# Working through a minibinder against a bacterial NUDIX domain protein

The target is a bacterial NUDIX domain protein, and the binder is a 69-residue miniprotein.

Target sequence: MKFSLLQFPHMDDRIHTVGCVAFKDKSALLVLHGESAQHLTGVWGLPGGRLDEGEDLLDAAAREFEEETGLAADKSTMVKLPTIYQGDIKRKSGEILKTFWNVFLVKDFAGELRGSDETVPQWVPIEHVSKLANLLPNTENAILEALPLFQS

Starting binder: MKTLTINAKAEIGDTTYRLEIAKPPEYPDFNVNIYYEDGRLAPHLGFSDEELKEIRKFARKLIKKAENQ

Backbone model:
Amino acid sequence: MKFSLLQFPHMDDRIHTVGCVAFKDKSALLVLHGESAQHLTGVWGLPGGRLDEGEDLLDAAAREFEEETGLAADKSTMVKLPTIYQGDIKRKSGEILKTFWNVFLVKDFAGELRGSDETVPQWVPIEHVSKLANLLPNTENAILEALPLFQS
Amino acid sequence: MKTLTINAKAEIGDTTYRLEIAKPPEYPDFNVNIYYEDGRLAPHLGFSDEELKEIRKFARKLIKKAENQ
Repeated sequence: MKFSLLQFPHMDDRIHTVGCVAFKDKSALLVLHGESAQHLTGVWGLPGGRLDEGEDLLDAAAREFEEETGLAADKSTMVKLPTIYQGDIKRKSGEILKTFWNVFLVKDFAGELRGSDETVPQWVPIEHVSKLANLLPNTENAILEALPLFQS
Repeated sequence: MKTLTINAKAEIGDTTYRLEIAKPPEYPDFNVNIYYEDGRLAPHLGFSDEELKEIRKFARKLIKKAENQ
């Protein structure tokens, strides 16, 4: 193998966001987001979001997991995926910001699924994920990267 | 708030890949994204453990060098 540098190292301004992958019986936990989530017409993705002030990545991932699914993650078993994906967030102004999307495998969790007016958590068979309408980018890639980490 | 990012190239067999190495400021480790030349993500699952170990060894050297400047 041969390696070479392409650019000088640089400090990147992209903000960080988090996401979570959880598995049950060959299904992955997805969340339907949007104003029409109650009618299942929103956008599918992983539980996740932005960091709160002073929050590290692991804490943000566990908090967002519980907020969006009702399930309590066991932070001591959470594993960060080796890929940082590129994500996007849309501000109220319409501006789209590119992000570093940090995804964690949530190996253990407890509680009952609980949605809200704007989010509906659902177990989706892994083989059906690519067929969902309005699936956020990299959602399937993150699930597939997490799967062998869960099975090992 | 700013992430140390390094772009590099890896030639593995007959294939050339682009590496994006990222070290978040509050994270004790780093991540390496691997892309085909056309910009598609090359999942880590497609590489051997030995290949990934060598990629991470190279990335670690670059990060340490950058942090010492």

The site centres on the target's N-terminal stretch, Met1 to Asp13, which pairs with the binder's first strand. The binder also reaches target Lys80 to Tyr85, His16, Phe100 and the edge of a C-terminal helix. Every structure and binding verdict here is computed, not measured. Each variant is built on the running best and compared with it, and all mutations are in the binder.

## 1. Lys9 to Arg, Ala10 to Phe, Ile12 to Leu

On the first strand, Lys9 pairs with the backbone of target Ser4 and rests on target Leu6, while Ala10 touches target Phe3 and Ile12 touches target Met1. The predicted verdict is strongly detrimental, so the starting design stays. No reliable complex emerges. Phenylalanine may crowd alanine's space, but the three mutations can't be separated.

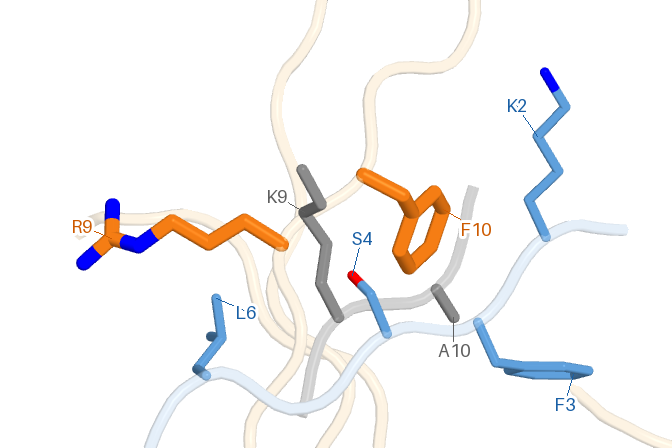
Lys9 to Arg and Ala10 to Phe overlaid on the earlier pose, with old side chains gray, new ones orange and target Lys2, Phe3, Ser4 and Leu6 blue. Each close-up shows one of several predicted models, with close polar atoms joined by dashes; the description keeps to bonds found in a majority of the models.

## 2. Leu62 to Phe

Leu62, in the binder's helix, only grazes target Leu5. Here phenylalanine sharply lowers predicted binding and is dropped. The model finds no convincing placement. So faint a contact explains little, though the larger ring might disturb the binder's own packing.

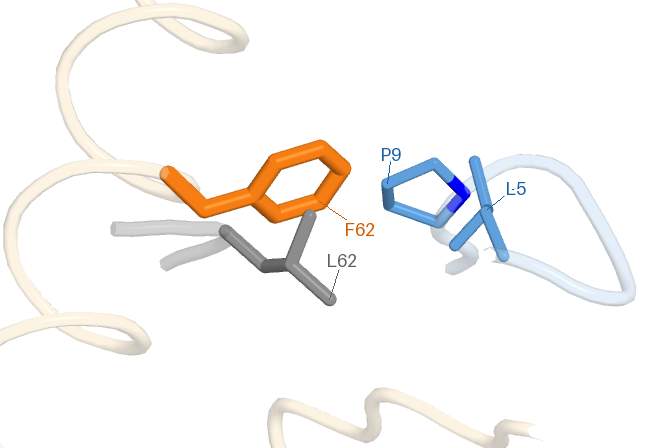
Leu62 to Phe overlaid on the earlier pose, near target Leu5 and Pro9.

## 3. Thr5 to Val

Thr5, in the first strand, lies against target His10 and hydrogen-bonds to it through the backbone. The bottom line is improved predicted binding, making this the running best. Val5 keeps those contacts and adds target Asp12, while binder Asn33 gains packing on target Ile84. Valine likely preserves threonine's strand-friendly branching while offering a more nonpolar surface.

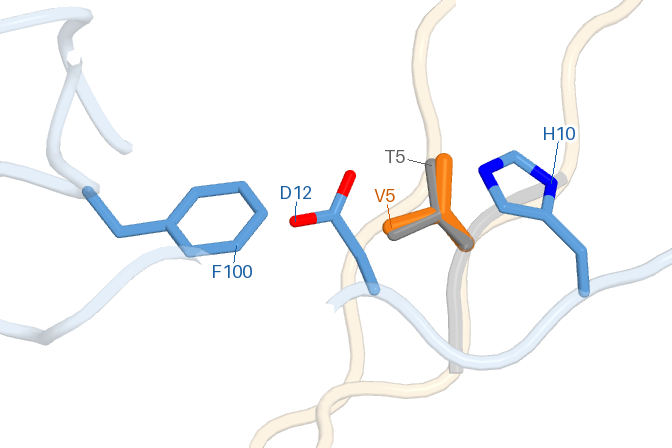
Thr5 to Val with target His10, Asp12 and Phe100.

## 4. Asn7 to Tyr

Asn7 pairs with the backbone of target Leu6 and touches target Gln7. The computed binding verdict is steady, and Asn7 stays. Tyrosine adds a backbone bond to target Gln7 and contact with target His10, but binder Leu19 loses target Phe3. The gains and losses may cancel.

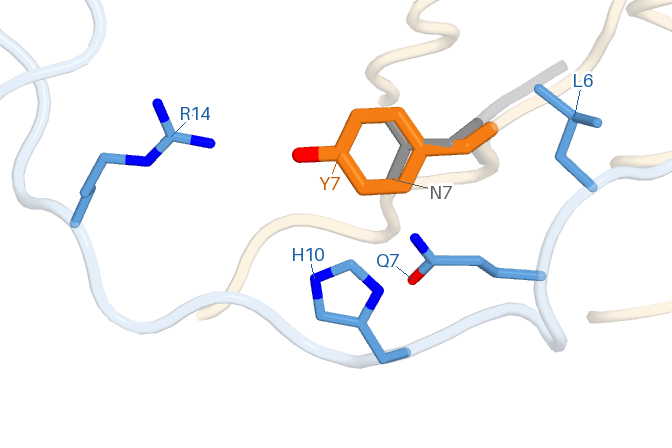
Asn7 to Tyr with target Leu6, Gln7, His10 and Arg14.

## 5. Ile6 to Val, Glu11 to Asp, Ile12 to Gln

Along the first strand, Ile6 meets target Pro9, Glu11 pairs with and lies against target Lys2, and Ile12 covers target Met1. This variant is predicted to be severely detrimental and is discarded. It has no trustworthy bound structure. Shortening two side chains and making another polar could weaken the strand's packing, with no single culprit identified.

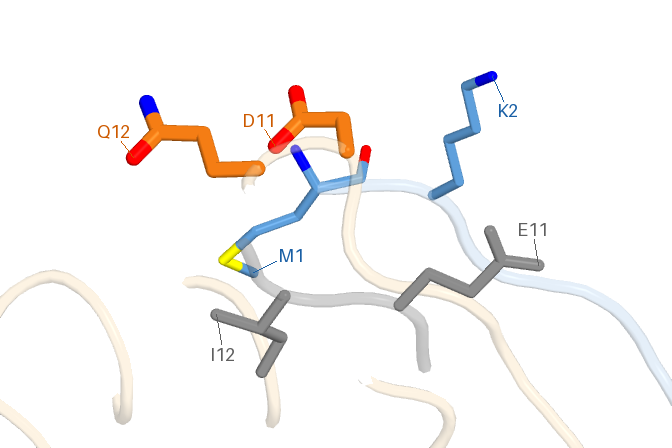
Glu11 to Asp and Ile12 to Gln overlaid on the earlier pose, beside target Met1 and Lys2.

## 6. Glu54 to Asp

From the helix, Glu54 touches target Met1 and Phe3. Here aspartate lowers expected binding, so Glu54 stays. Asp54 reaches only target Met1. The charge is unchanged, so shorter reach or aspartate's weaker helix preference is the likelier cause.

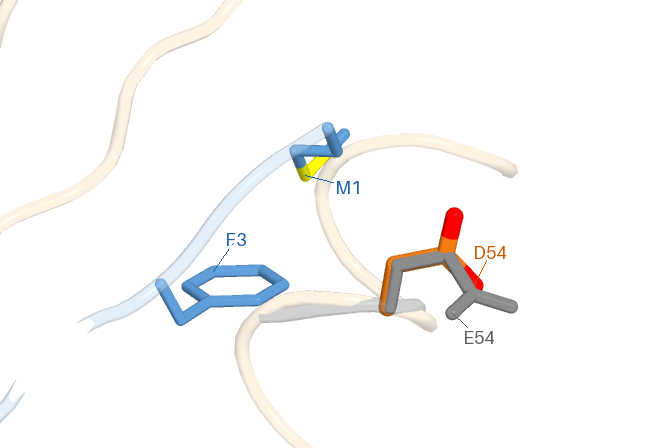
Glu54 to Asp by target Met1 and Phe3, with the old binder overlaid on the new pose.

## 7. Thr3 to Ile

Thr3 pairs with the backbone of target Asp12, hydrogen-bonds to target His16 and touches target Phe100. The result is poorer modelled binding, and Thr3 stays. Isoleucine keeps the pairing and packing but cannot bond to the histidine. Binder Pro24 also loses that histidine, and binder Asn31 loses bonds to target Lys80 and Leu81. The threonine hydroxyl probably helps seat this end of the strand.

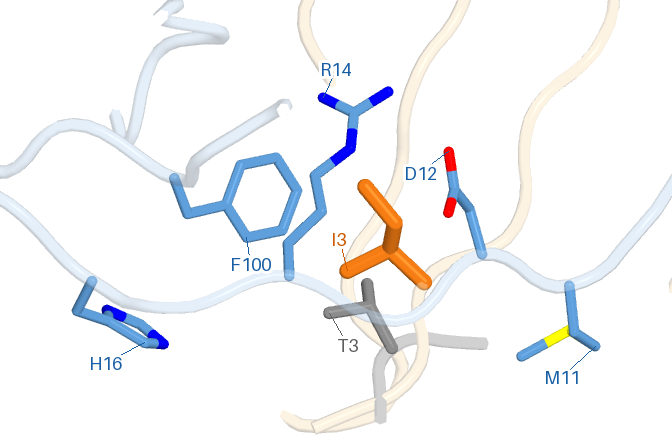
Thr3 to Ile with target Asp12, His16 and Phe100.

## 8. Ile12 to Tyr

Ile12 sits against target Met1 at the far end of the paired strand. Predicted binding is greatly worsened, and the mutation is dropped. No dependable complex forms in the model. Leucine and glutamine here also appeared in much weaker variants, suggesting that isoleucine's particular shape matters, though only tyrosine is tested alone.

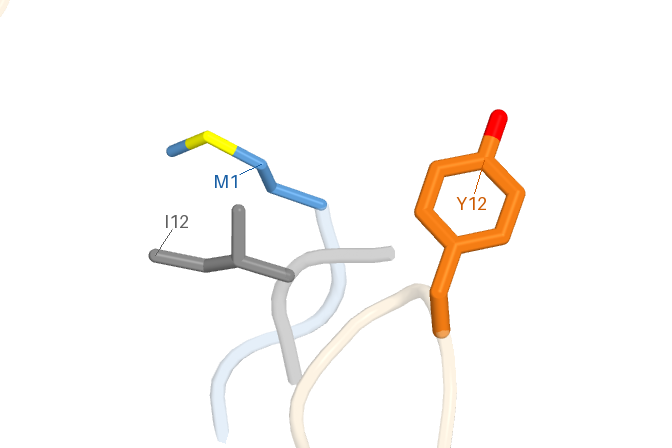
Ile12 to Tyr overlaid on the earlier pose, next to target Met1.

## 9. Leu41 to Phe, Glu51 to Tyr

Loop residue Leu41 touches target Tyr85 and Asn141, and helix residue Glu51 touches target Met1. The pair is computed to be detrimental and isn't kept. Phe41 trades target Asn141 for Thr83, Tyr51 stays on target Met1, and binder Asn33 loses packing on target Ile84. Either ring could be the poorer fit.

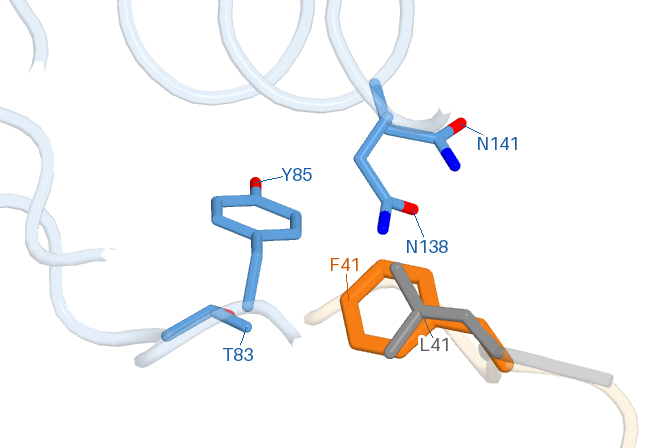
Leu41 to Phe with target Thr83, Tyr85, Asn138 and Asn141.

## 10. Asn33 to Asp

Asn33, on the third strand, touches target Ile84 and hydrogen-bonds to its backbone. Here aspartate drastically lowers predicted binding, so Asn33 stays. The binder's placement becomes uncertain. Aspartate lacks asparagine's hydrogen-bond donor and probably puts a poorly satisfied charge against the target backbone.

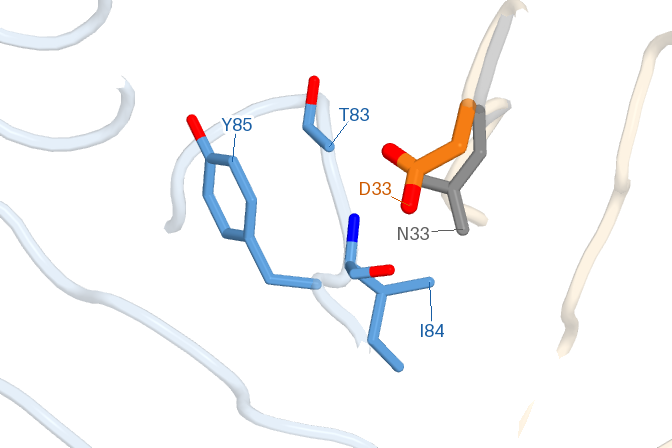
Asn33 to Asp overlaid on the earlier pose, facing target Thr83, Ile84 and Tyr85.

## 11. Thr3 to Leu

Thr3 again starts in contact with target Asp12, His16 and Phe100. The bottom line is far poorer predicted binding, and leucine is discarded. No credible complex is found. Like isoleucine, leucine lacks the hydroxyl. It also gives up branching next to the backbone, which may explain the steeper drop.

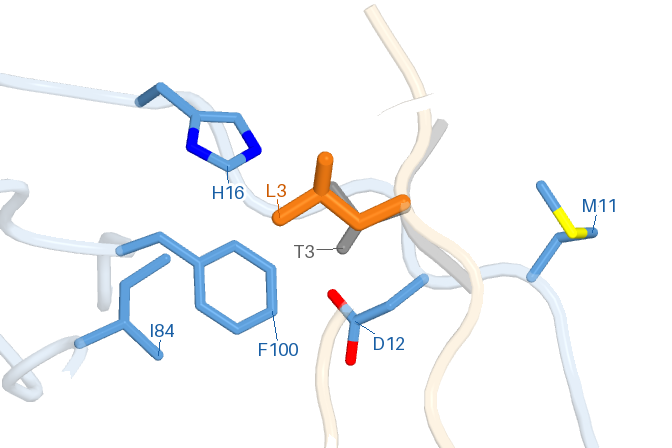
Thr3 to Leu overlaid on the earlier pose, near target Asp12, His16 and Phe100.

## 12. Glu11 to Lys

Glu11 meets target Lys2 through both backbone pairing and packing. The modelled verdict is worsened binding, so Glu11 stays. Lys11 keeps the backbone bond but loses the packing, plausibly because the two positive side chains avoid each other.

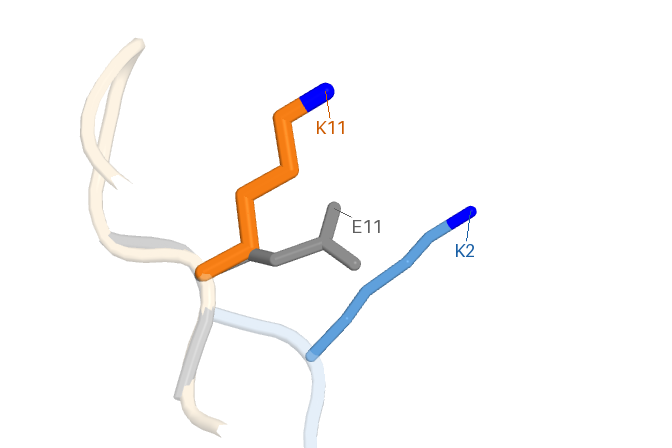
Glu11 to Lys opposite target Lys2.

## 13. Tyr27 to Leu

Tyr27, in a loop, leans on target Leu57 and Lys80. This variant is predicted to be detrimental and is set aside. Leucine touches both residues too, although binder Asn31 loses its bond to target Leu81. The contacts offer no clear explanation, but the broader ring may cover this patch better.

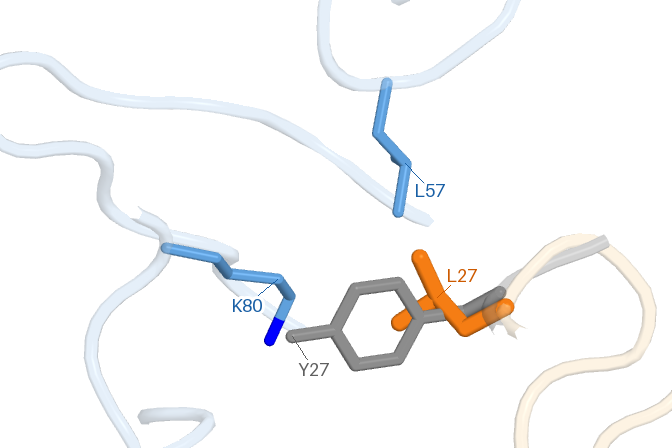
Tyr27 to Leu with target Leu57 and Lys80.

## 14. Asn31 to Arg, Leu41 to Gln

Third-strand Asn31 hydrogen-bonds to target Lys80 and the backbone of target Leu81 and Pro82, while Leu41 touches target Tyr85 and Asn141. Together the mutations lower expected binding, and neither is kept. Arg31 loses those bonds and brings positive charge near target Lys80. Gln41 gains bonds to target Ile84, Gln86 and Asn138 but leaves Asn141. Repulsion is a plausible cause, though either mutation could contribute.

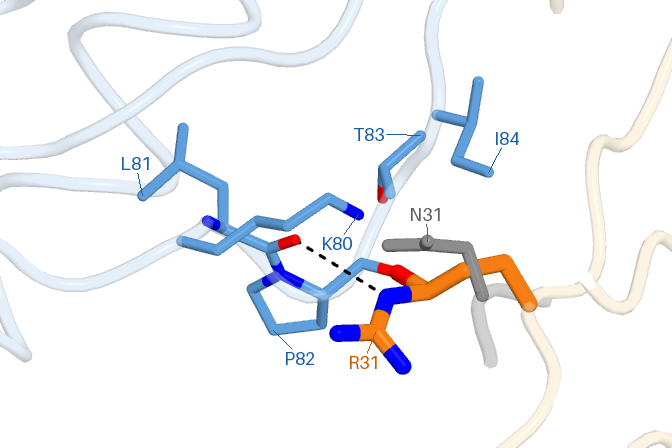
Asn31 to Arg alongside target Lys80 to Ile84.

## 15. Pro43 to Phe

Loop residue Pro43 has no consistent contact with the target. The outcome is improved predicted binding, and this becomes the running best. Phe43 lies against Asn141, Leu144 and Glu145 of the target helix. Covering this surface apparently outweighs the loss of a salt bridge between binder Glu20 and target Arg14.

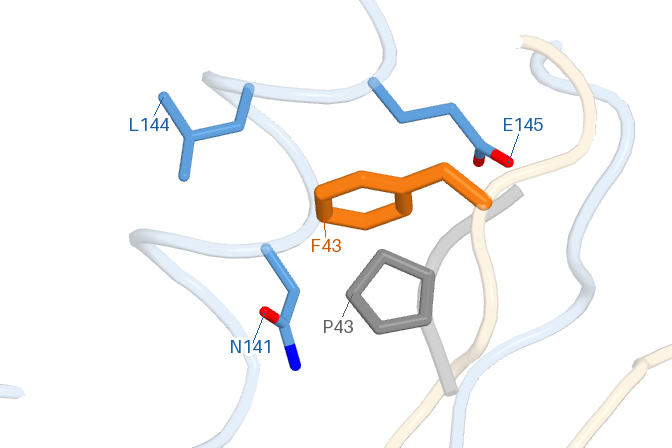
Pro43 to Phe with target Asn141, Leu144 and Glu145.

## 16. Ala22 to Leu, Pro24 to Ile

Ala22, on the second strand, just brushes target Ile84, and Pro24 in the following loop touches target His16. The computed verdict is greatly improved binding, so both join the running best. Leu22 packs against target Ile84 and Phe100, Ile24 keeps target His16, and binder Tyr27 gains a bond to the backbone of target Leu57. Leucine probably fills a hydrophobic gap, but replacing proline may also help.

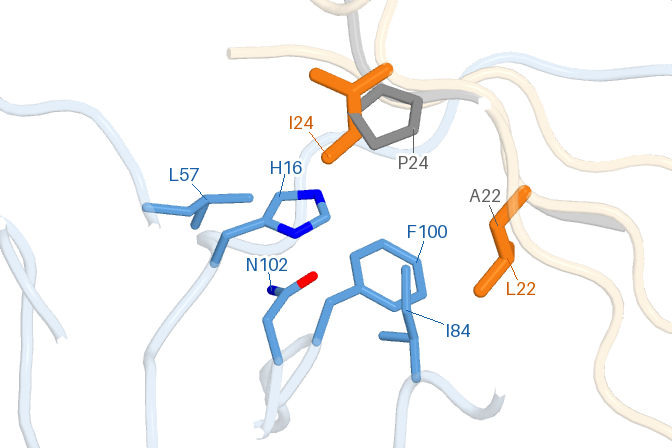
Ala22 to Leu and Pro24 to Ile with target His16, Leu57, Ile84 and Phe100.

## 17. Asn31 to Thr

Asn31 still hydrogen-bonds to target Lys80, Leu81 and Pro82, and touches target Ile84. The mutation is predicted to be inconsequential, and Asn31 stays. Threonine gives up the bonds and rests on target Thr83 and Ile84. Those bonds therefore look replaceable, at least in this background.

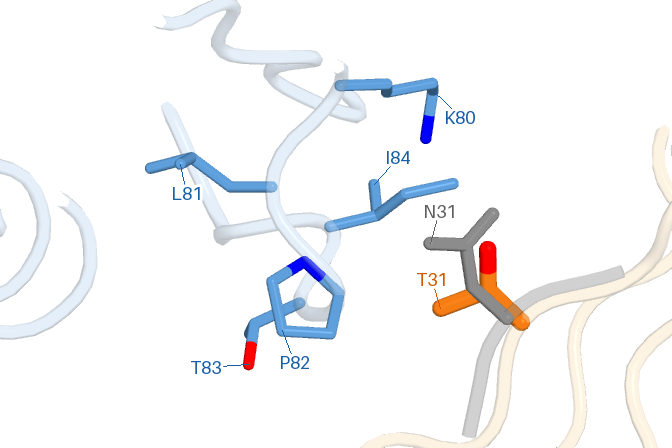
Asn31 to Thr alongside target Lys80 to Ile84.

## 18. Lys9 to Gln, Ala42 to Val, Leu45 to Ser

Lys9 pairs with target Ser4 and rests on target Leu6. In the loop, Ala42 has no lasting target contact and Leu45 touches target Pro148. Here the trio raises predicted binding and becomes the running best. Gln9 keeps the same contacts, Val42 remains off the interface, and Ser45 only skims target Pro148. These contacts don't explain the gain, and no single mutation can take the credit.

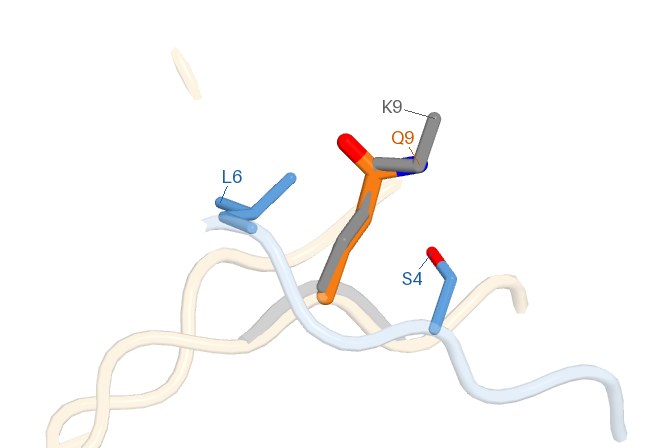
Lys9 to Gln with target Ser4 and Leu6.

## The final design and what the target wants

Variant 18 is the overall best, with a confidently modelled interface and far better predicted binding than the start. It carries Val5, Gln9, Leu22, Ile24, Val42, Phe43 and Ser45.

Final binder: MKTLVINAQAEIGDTTYRLEILKIPEYPDFNVNIYYEDGRLVFHSGFSDEELKEIRKFARKLIKKAENQ

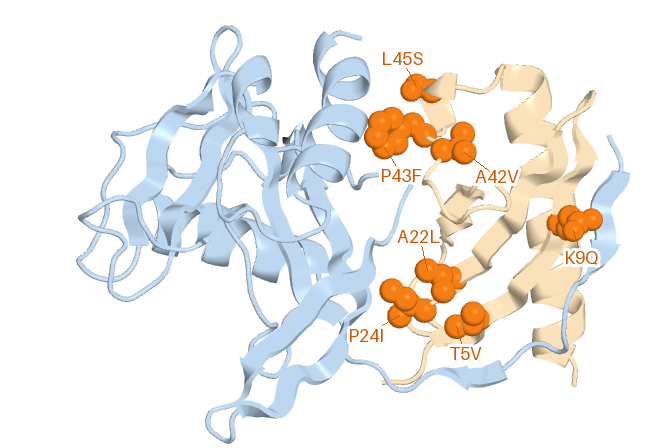
The whole final complex, with the target pale blue, the binder pale orange and side chains that differ from the start as orange spheres.

The predictions favor a first strand paired with the target's N-terminal stretch. On the binder, that means Thr3 for its bond to target His16, a branched nonpolar Val5, Glu11 opposite target Lys2, and Ile12 on target Met1. Binder Glu54 supports this from the helix by reaching target Phe3.

Beyond the strand, they favor hydrophobic cover: binder Leu22 on target Ile84 and Phe100, tested only together with Ile24, and binder Phe43 on the target helix. Binder Tyr27 suits target Leu57 and Lys80, and binder Asn33 supplies a neutral amide for the backbone of target Ile84. Binder positions 7 and 31 allow some variation.

They disfavor larger nonpolar residues at binder position 3, aromatic rings at 12 or 62, aspartate at 33 or 54, and positive charge facing target Lys2 or, less certainly, target Lys80.